The chemical problem at this site is its mixed surface: aromatic rings, which suit a greasy partner, lie among charged side chains and loop backbone, which need polar partners if they are to give up their water. The target is a C-type lectin domain-containing protein from Cyprinodontoidei fish, and the binder is a nanobody. All the structures and binding effects below are computed predictions, plausible but unmeasured.

Target sequence: MAAGLVFTLVLGLSFGLWDGADAGCQLRAPTKLDCPAGWSWFERRCFVFVRYKKSWAAAEKYCLSLDSHLASYHSAEEYKFIRNLVHQATGKHTETWIGGYDSAQERTWFWSDGSKFMVTNWGPGEPNNGRGIEDCMDINIKGQDNVNDDDCAKKLPFICVIPV

Starting nanobody: EVQLVESGGGLVQPGGSLRLSCAASGYTSSILYMGWYRQAPGKGREFVAAINRGGNTVYADSVKGRFTISRDNSKNTVYLQMNSLRAEDTAVYYCAAFAIIDDAGKYWGQGTQVTVSS

Here is the predicted structure of the unmutated complex.
């Protein structure tokens, strides 16, 4: 609760000493201000682009160190937001890891954050690269507007996400 | 450094049921999903079912409707409830975990035998 609310933690440090029963102490719907500094808000989730190039596993570990996961998306609008985030950060549609990974059955994907995966936004002939057991998901291969499967050892920048 | 220990295999009649368990230990916080594979004599290892950390499941077509994968609240033990067993289900069943310890990798248990015969 309070730990995820950067702005609301200013006055919440001391119980009982502050008799100003501010309405601001009440729980409310999350807003853009609930994202950590430098993170971008979209529909109750906070996203950050990380320019360091890492393997998929190293990228997920990096996100975990920020109490986050590699980004999932659950709508076409959220996917588009993620693409725009990369474009804003780099000036182009840079190839970027997100949190999809292939299960042992090649045609079934999971998100690293554990949320439900629904197949969307695959380009023509996608998944198109190596249907290996441990394929990982990236976006913007060759600048194209689609999601792809790629060798998880490839080093790419990535996006982390936190739900709010 | 993830260890997987299967249990619950045995001999069962056609149409019967078994419940397999797989307990994970070691660096279990790095596990993204756990699942089951099986290997019949003279055959390759084949996928059976998997469950991720969020509880989403996937099944091979050959077991849908008969097998159910689940996990306990600690997320360190997964189960495979096998109903309506057939002779074709006879195999060594292996627990597997996909984890990100150093890199992404799969870890295997030693297997438990399931035999379906009259």
């Amino acid at each position: 609760m309070a730990a995820g609310l950067v702005f609301t933690l200013v006055l919440g440090l001391s119980f009982g000493l502050w008799d100003g029963a501010d309405a601001g102490c009440q729980l409310r719907a999350p807003t853009k201000l609930d994202c950590p500094a430098g993170w971008s808000w979209f529909e109750r989730r906070c996203f950050v682009f990380v320019r360091y190039k890492k393997s998929w596993a190293a990228a997920e570990k990096y996100c975990l160190s920020l109490d986050s996961h590699l980004a999932s998306y659950h709508s076409a609008e959220e996917y588009k937001f993620i693409r725009n985030l990369v474009h804003q950060a780099t000036g182009k549609h840079t190839e970027t890891w997100i949190g999809g990974y292939d299960s042992a059955q090649e045609r079934t994907w999971f998100w690293s954050d554990g949320s439900k995966f629904m197949v969307t936004n695959w380009g023509p002939g996608e998944p198109n690269n190596g249907r290996g057991i441990e394929d990982c998901m990236d976006i913007n291969i060759k600048g194209q507007d689609n999601v792809n499967d790629d060798d998880c050892a490839k080093k790419l920048p990535f996006i982390c996400v936190i739900p709010v | 450094e993830v260890q997987l220990v299967e249990s619950g295999g045995g001999l069962v009649q056609p149409g019967g049921s078994l419940r397999l368990s797989c307990a994970a230990s070691g660096y279990t916080s790095s596990i993204l999903y756990m699942g089951w594979y099986r290997q019949a004599p003279g055959k390759g290892r084949e996928f059976v079912a998997a469950i991720n950390r969020g509880g989403n499941t996937v099944y091979a077509d050959s077991v849908k409707g008969r097998f159910t994968i689940s996990r306990d609240n600690s997320k360190n033990t997964v189960y495979l409830q096998m109903n309506s067993l057939r002779a074709e289900d006879t195999a060594v069943y292996y627990c597997a975990a996909f984890a990100i310890i150093d890199d992404a990798g799969k870890y295997w248990g030693q297997g438990t035998q399931v035999t379906v015969s009259s």

Numbering is sequential along each chain, with no antibody scheme applied. At the start, the binder's CDR1 uses L32 and Y33 to meet target Y101 and its neighbors. CDR2 lies over target F110 and the loop around G114, while CDR3 reaches target E134 and the helix carrying A57, E60 and K61. Every substitution is in the binder, and each trial is made on the running best and compared with it.

The first trial, Y33V, leaves predicted affinity about level. Valine touches target Y101, S103 and F110 just as the tyrosine does, which suggests that a smaller hydrophobic group can cover this CDR1 position. With no gain, the starting design remains the running best.

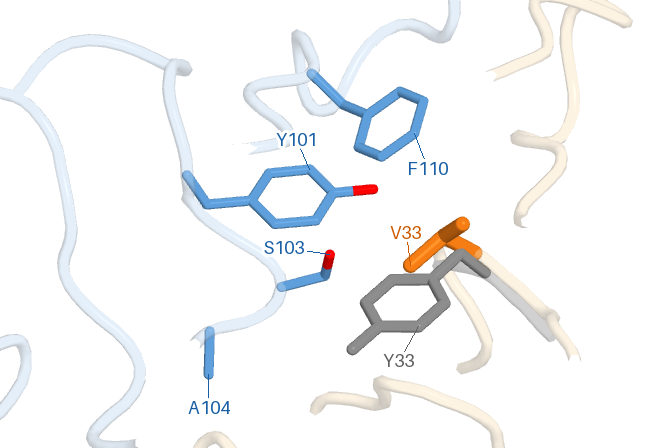
Y33V beside target Y101, S103 and F110, with the old side chain in gray, the new one in orange and target residues in blue. Here and below, any dashes link polar atoms that lie close in one sampled model; the text follows the consensus of the predictions, so the two can differ.

A50P+V58K, both in CDR2, is favored by the calculation. Proline keeps the alanine's contact with target F110 and adds E106. The valine at 58 rests against target T108 and F110, whereas lysine keeps T108, leaves F110, and both touches E106 and hydrogen bonds to its backbone. A long, positively charged side chain plausibly suits this acidic spot, though the credit cannot be divided between the substitutions. Binder L32 loses its backbone hydrogen bond to target Y101 along the way. The pair becomes the running best.

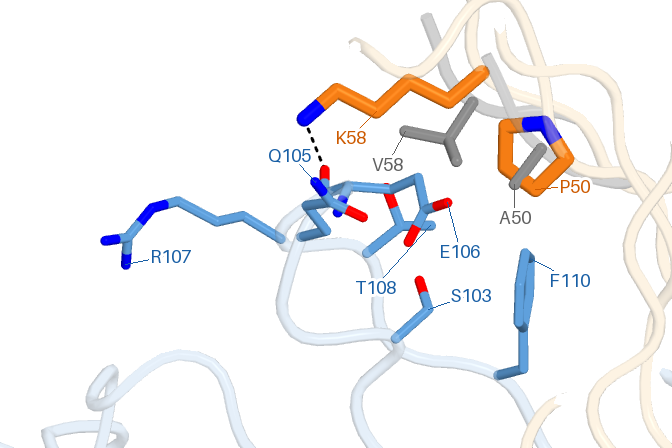
A50P+V58K with target E106, R107, T108 and F110.

With Y33H+F98E, predicted affinity falls steeply, and no reliable bound arrangement emerges. In the running best, binder Y33 lies against target Y101, S103 and F110, and CDR3's F98 against target E134. Glutamate at 98 would put like charges together, and histidine is a more polar cover for aromatic rings. Either could be responsible, and neither is kept.

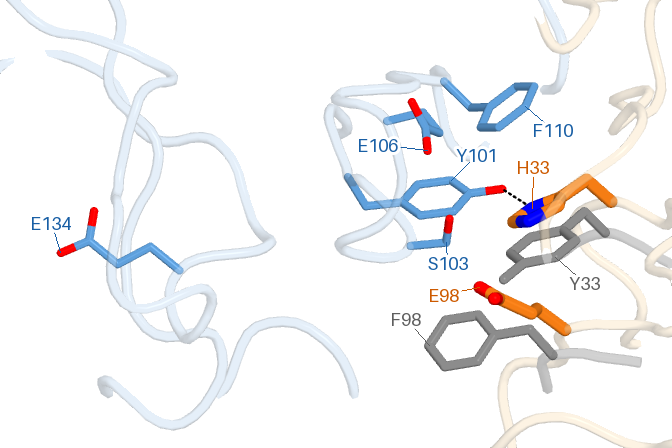
Y33H+F98E near target Y101, S103, F110 and E134.

L32M+R53H is predicted to diminish binding, and the model cannot place this variant with any certainty. Binder L32 normally sits against target W56, Y101 and S112, while R53 in CDR2 meets target D113 and G114. Methionine is more flexible than leucine, and histidine lacks arginine's reach and dependable charge beside an aspartate, so both are possible causes. The pair is dropped.

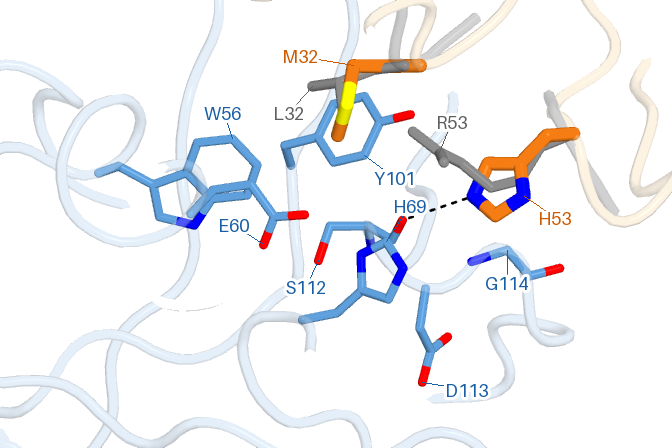
L32M+R53H among target W56, Y101, S112, D113 and G114.

Predicted affinity rises with N52D. This CDR2 residue touches target F110 as either amide or acid, so its own contacts do not explain the gain. Nearby, binder N56 acquires a hydrogen bond to the backbone of target S115, while binder R53 loses touch with target G114. The aspartate may help to set the loop's shape. It joins P50 and K58 in the running best.

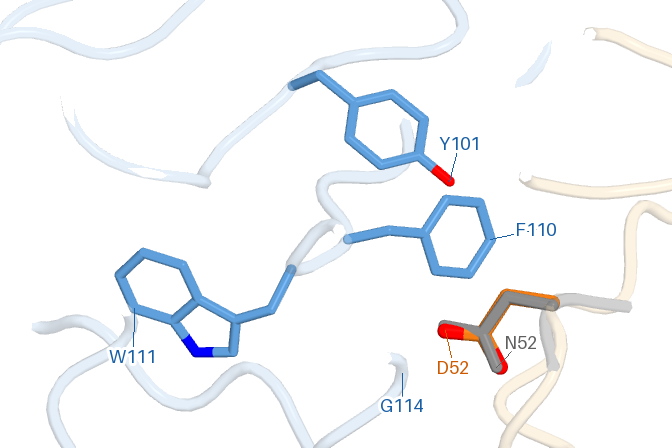
N52D next to target F110, W111 and G114.

G54Q is strongly disfavored by the calculation. The CDR2 glycine only grazes target G114, and with glutamine there the model finds no trustworthy complex. Glycine takes up little room and allows backbone angles that strain other residues, and either property might matter here. The glycine stays.

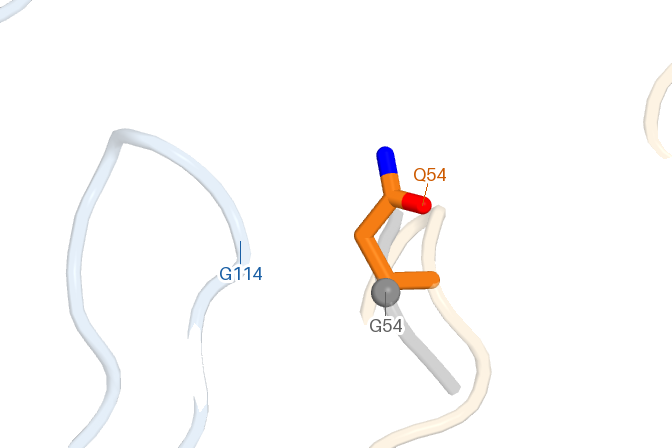
G54Q and target G114.

For L32E+I101F, predicted affinity drops sharply, with no dependable binding geometry to inspect. Glutamate brings a charge to where binder L32 lies against target W56 and Y101, a probable desolvation cost. In CDR3, binder I101 hydrogen bonds through its backbone to target K61, and a bulky ring could disturb that arrangement. The two effects cannot be separated, and both substitutions are discarded.

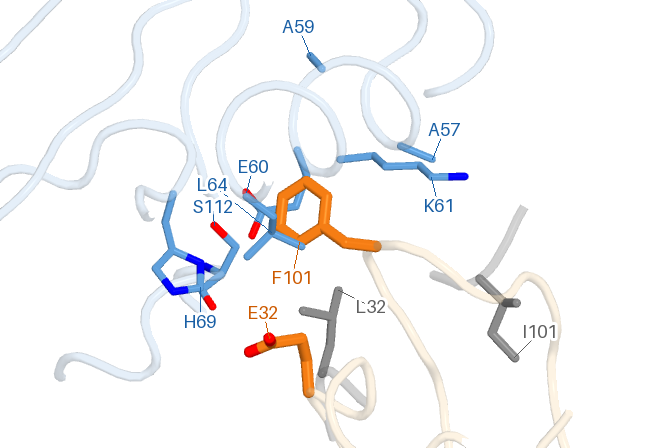
L32E+I101F laid onto the earlier design's pose, near target E60, K61, L64 and S112.

P50D is predicted to diminish binding greatly. Proline sits between target E106 and F110, and the aspartate variant has no well-defined bound position. A carboxylate wedged between another carboxylate and a phenyl ring would likely face repulsion and poor solvation together. The running best keeps its proline.

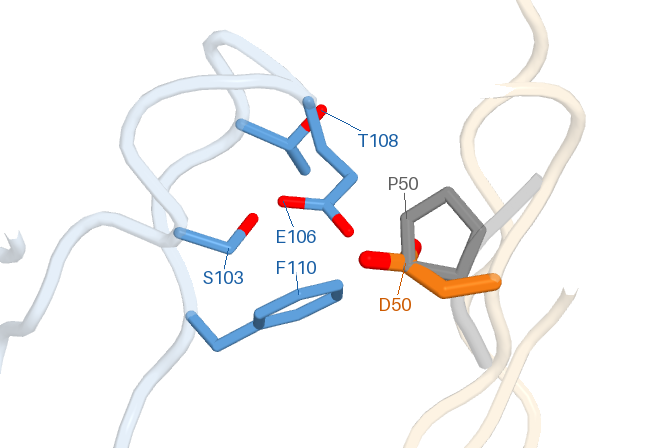
P50D laid onto the earlier design's pose, with target E106, T108 and F110.

The calculation heavily disfavors L32I+I101A. Isoleucine at 32 retains the leucine's partners, target W56, Y101 and S112. Alanine at 101 loses the backbone hydrogen bond to target K61 and makes no lasting contact. That visible loss points toward position 101, perhaps through a shift in CDR3, but isoleucine's different branching could also fit less well. Neither is carried forward.

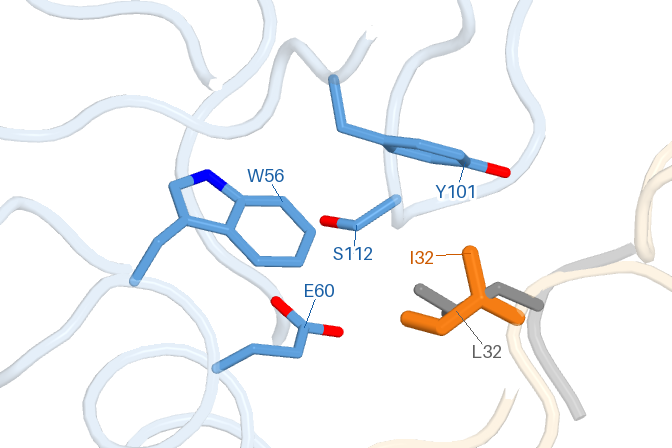
L32I against target W56, Y101 and S112.

G54D+K58N brings a large fall in predicted affinity, and the complex is too uncertain to read. At this stage binder K58 touches target T108 and hydrogen bonds to the backbone of R107, which a short asparagine may not reach. Aspartate at 54 meanwhile replaces the glycine and adds negative charge in the vicinity of target D113. The running best is unchanged.

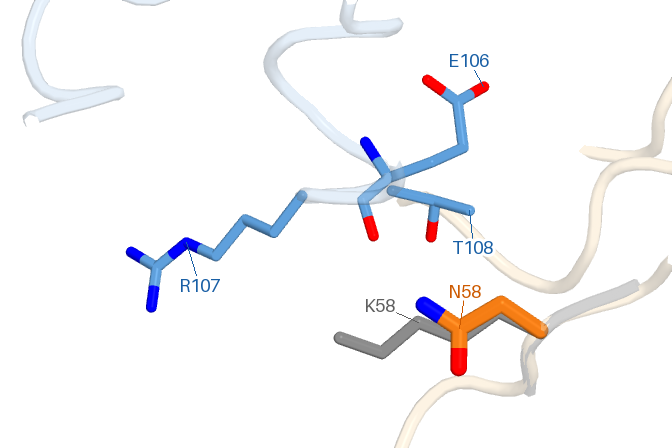
K58N laid onto the earlier design's pose, beside target E106, R107 and T108.

G54N alone is also predicted to diminish binding severely. Where glycine merely brushes target G114, asparagine presses against it and hydrogen bonds to its backbone, and binder P50 picks up target T108. However, binder N56 loses its hydrogen bond to the target S115 backbone, and binder K58 loses its bond to the target R107 backbone. The new side chain seems to gain a local contact by unsettling the rest of CDR2, so it is set aside.

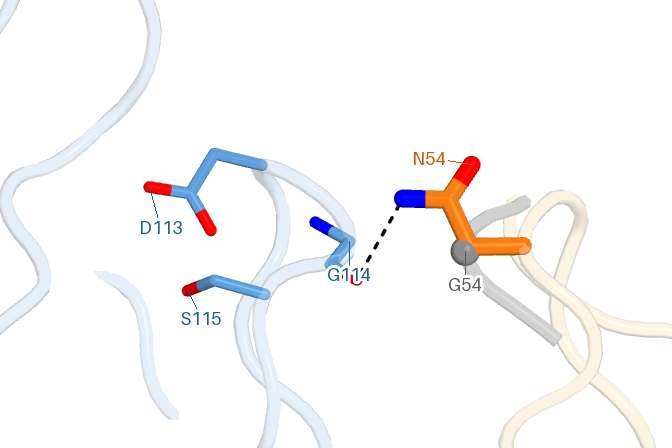
G54N facing target D113, G114 and S115.

With G54S+I100V, predicted affinity again falls a long way. Serine bonds to the target G114 backbone as asparagine does, the same bonds from binder N56 and K58 disappear, and binder Y33 loses target F110. In CDR3, the isoleucine at 100 touches target W56, A57 and E60, but valine reaches only A57. The repeated pattern casts suspicion on position 54, although the valine may contribute. Neither is adopted.

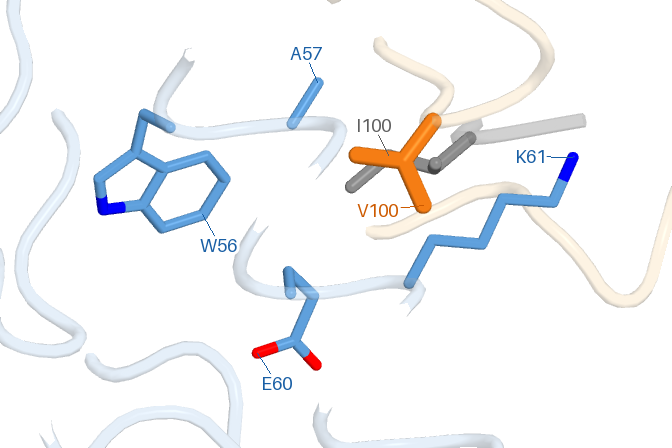
I100V by target W56, A57, E60 and K61.

N56L+F98W is strongly disfavored, and the calculation settles on no credible complex. Binder N56 rests on target F110 and hydrogen bonds to the backbone of G114 and S115, bonds that a leucine side chain cannot make. Tryptophan may also be too large where binder F98 meets target Y101 and E134. Both original residues stay.

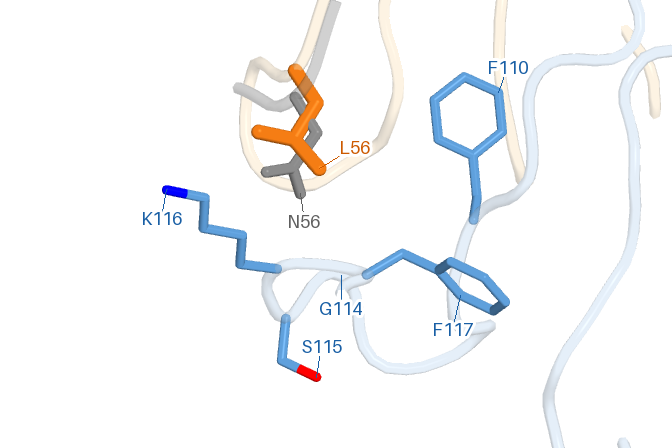
N56L with target F110, G114, S115 and K116.

A99S+A104F, both in CDR3, is predicted to boost binding. Position 99 has no persistent target contact before or after. At 104, an alanine that just skims target A57 becomes a ring lying against target W56, E134, C136 and C152. Covering tryptophan and cysteine surface with an aromatic group is the likely benefit, though serine could help indirectly.

The wider interface shifts too. Binder L32 regains its backbone hydrogen bond to target Y101, and binder R53 reaches target H69 and bonds to the backbone of S112. Binder Y33 and K58 give up hydrogen bonds to target E134 and R107 respectively, and binder F98 leaves target Y101. This variant becomes the running best.

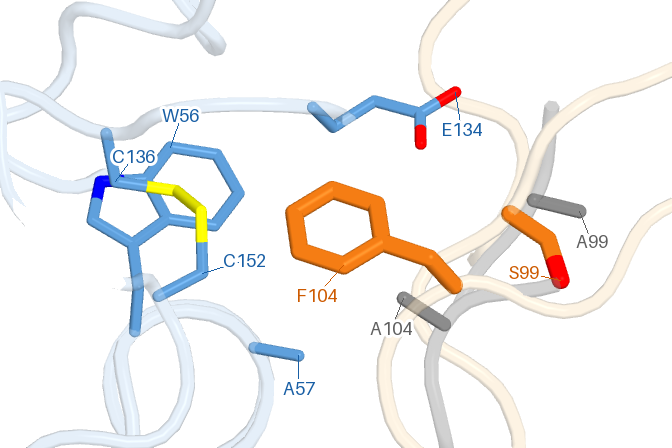
A99S+A104F with target W56, A57, E134, C136 and C152.

Predicted affinity falls with F104A+G105K. Alanine surrenders the ring's contacts with target W56, E134, C136 and C152, while position 105 makes no stable contact as glycine or lysine. Binder F98 and I101 recover earlier contacts, but L32 loses its bond to target Y101 and R53 leaves target H69 and D113. Since S99 is still present, this supports the phenylalanine as the source of the previous gain, although the added lysine prevents a clean test. The running best retains F104 and G105.

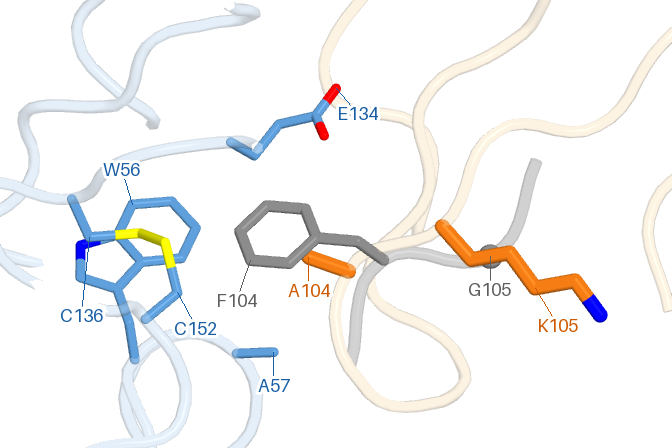
F104A+G105K near target W56, E134, C136 and C152.

P50D+N56L is predicted to diminish binding drastically, leaving no convincing docked structure. It puts an acid where proline meets target E106 and F110, and removes the amide that bonds to the backbone of target G114 and S115. P50D is already very damaging alone in the earlier prediction, so this says little about the leucine. The pair is not kept.

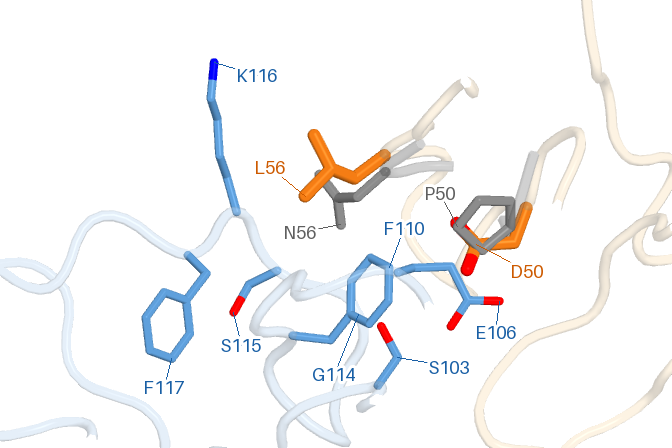
P50D+N56L laid onto the earlier design's pose, with target E106, F110, G114 and S115.

Y27I+I100V is neither favored nor disfavored to any clear degree. CDR1's Y27 only grazes target K61, and isoleucine there makes no consistent contact. Valine at 100 preserves the contacts with target A57, E60 and K61. Its apparent tolerance here adds to the case against G54S in the earlier pairing, although the background has since changed. The running best stands.

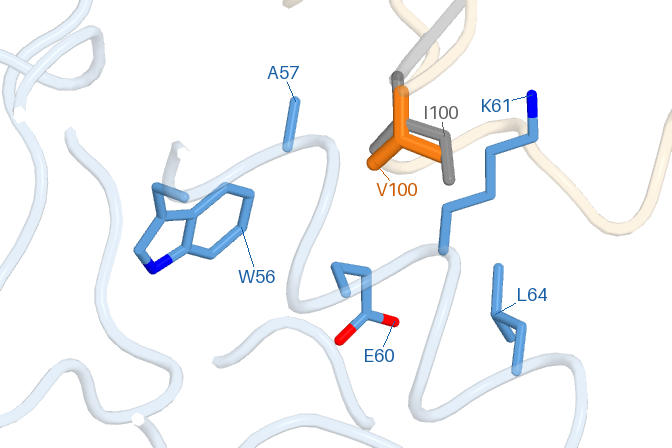
I100V against target A57, E60 and K61.

G54T+I100L makes predicted affinity fall markedly. Leucine keeps the isoleucine's contacts with target A57, E60 and K61, and threonine hydrogen bonds to the target G114 backbone, which glycine only brushes. Binder F104 gains target Y101, but L32 loses its backbone bond to that residue, and binder R53 leaves target H69 and D113. Replacing the glycine is again the likelier cause, though the leucine is not tested alone. Both are dropped.

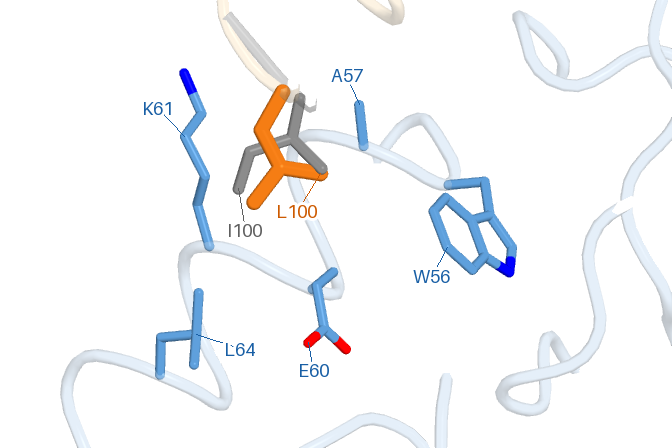
I100L alongside target A57, E60, K61 and L64.

The overall best is therefore A50P+N52D+V58K+A99S+A104F. Its predicted binding is far better than that of the starting design, and its interface is modelled with confidence.

Final nanobody: EVQLVESGGGLVQPGGSLRLSCAASGYTSSILYMGWYRQAPGKGREFVAPIDRGGNTKYADSVKGRFTISRDNSKNTVYLQMNSLRAEDTAVYYCAAFSIIDDFGKYWGQGTQVTVSS

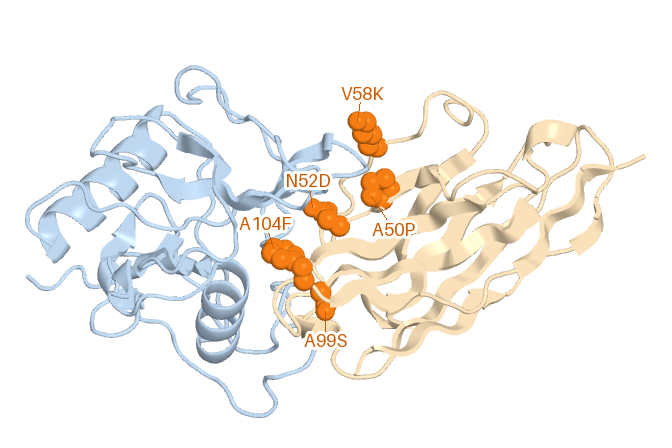
The whole final complex, with the target in pale blue, the binder in pale orange and side chains that differ from the start as orange spheres.

For this target, the predictions favor hydrophobic cover on the aromatic surface. In the binder, that means leucine at 32 against target W56 and Y101, and phenylalanine at 104 against target W56, C136 and C152. Tyrosine or valine serves at 33, and isoleucine, or probably valine, at 100 against the helix. Binder F98 and I101 are best left alone, though they were only ever changed alongside other positions.

In CDR2, the favored combination is proline at 50 between target E106 and F110, aspartate at 52, and lysine at 58 reaching the target E106 backbone. Arginine at 53 and asparagine at 56 supply hydrogen bonds to the backbone of the target loop running from S112 to S115. Binder framework residues Y37 and F47 also meet target E106, and binder D103 hydrogen bonds to target S55, but these positions are untested.

The predictions argue most clearly against an acid at binder position 50 and against replacing G54, since every variant with a side chain there fares far worse, even those that gain a hydrogen bond. On weaker evidence from paired substitutions, they also discourage acids at 32 and 98, and losing the polar side chains at 53, 56 and 58 to shorter or greasier ones.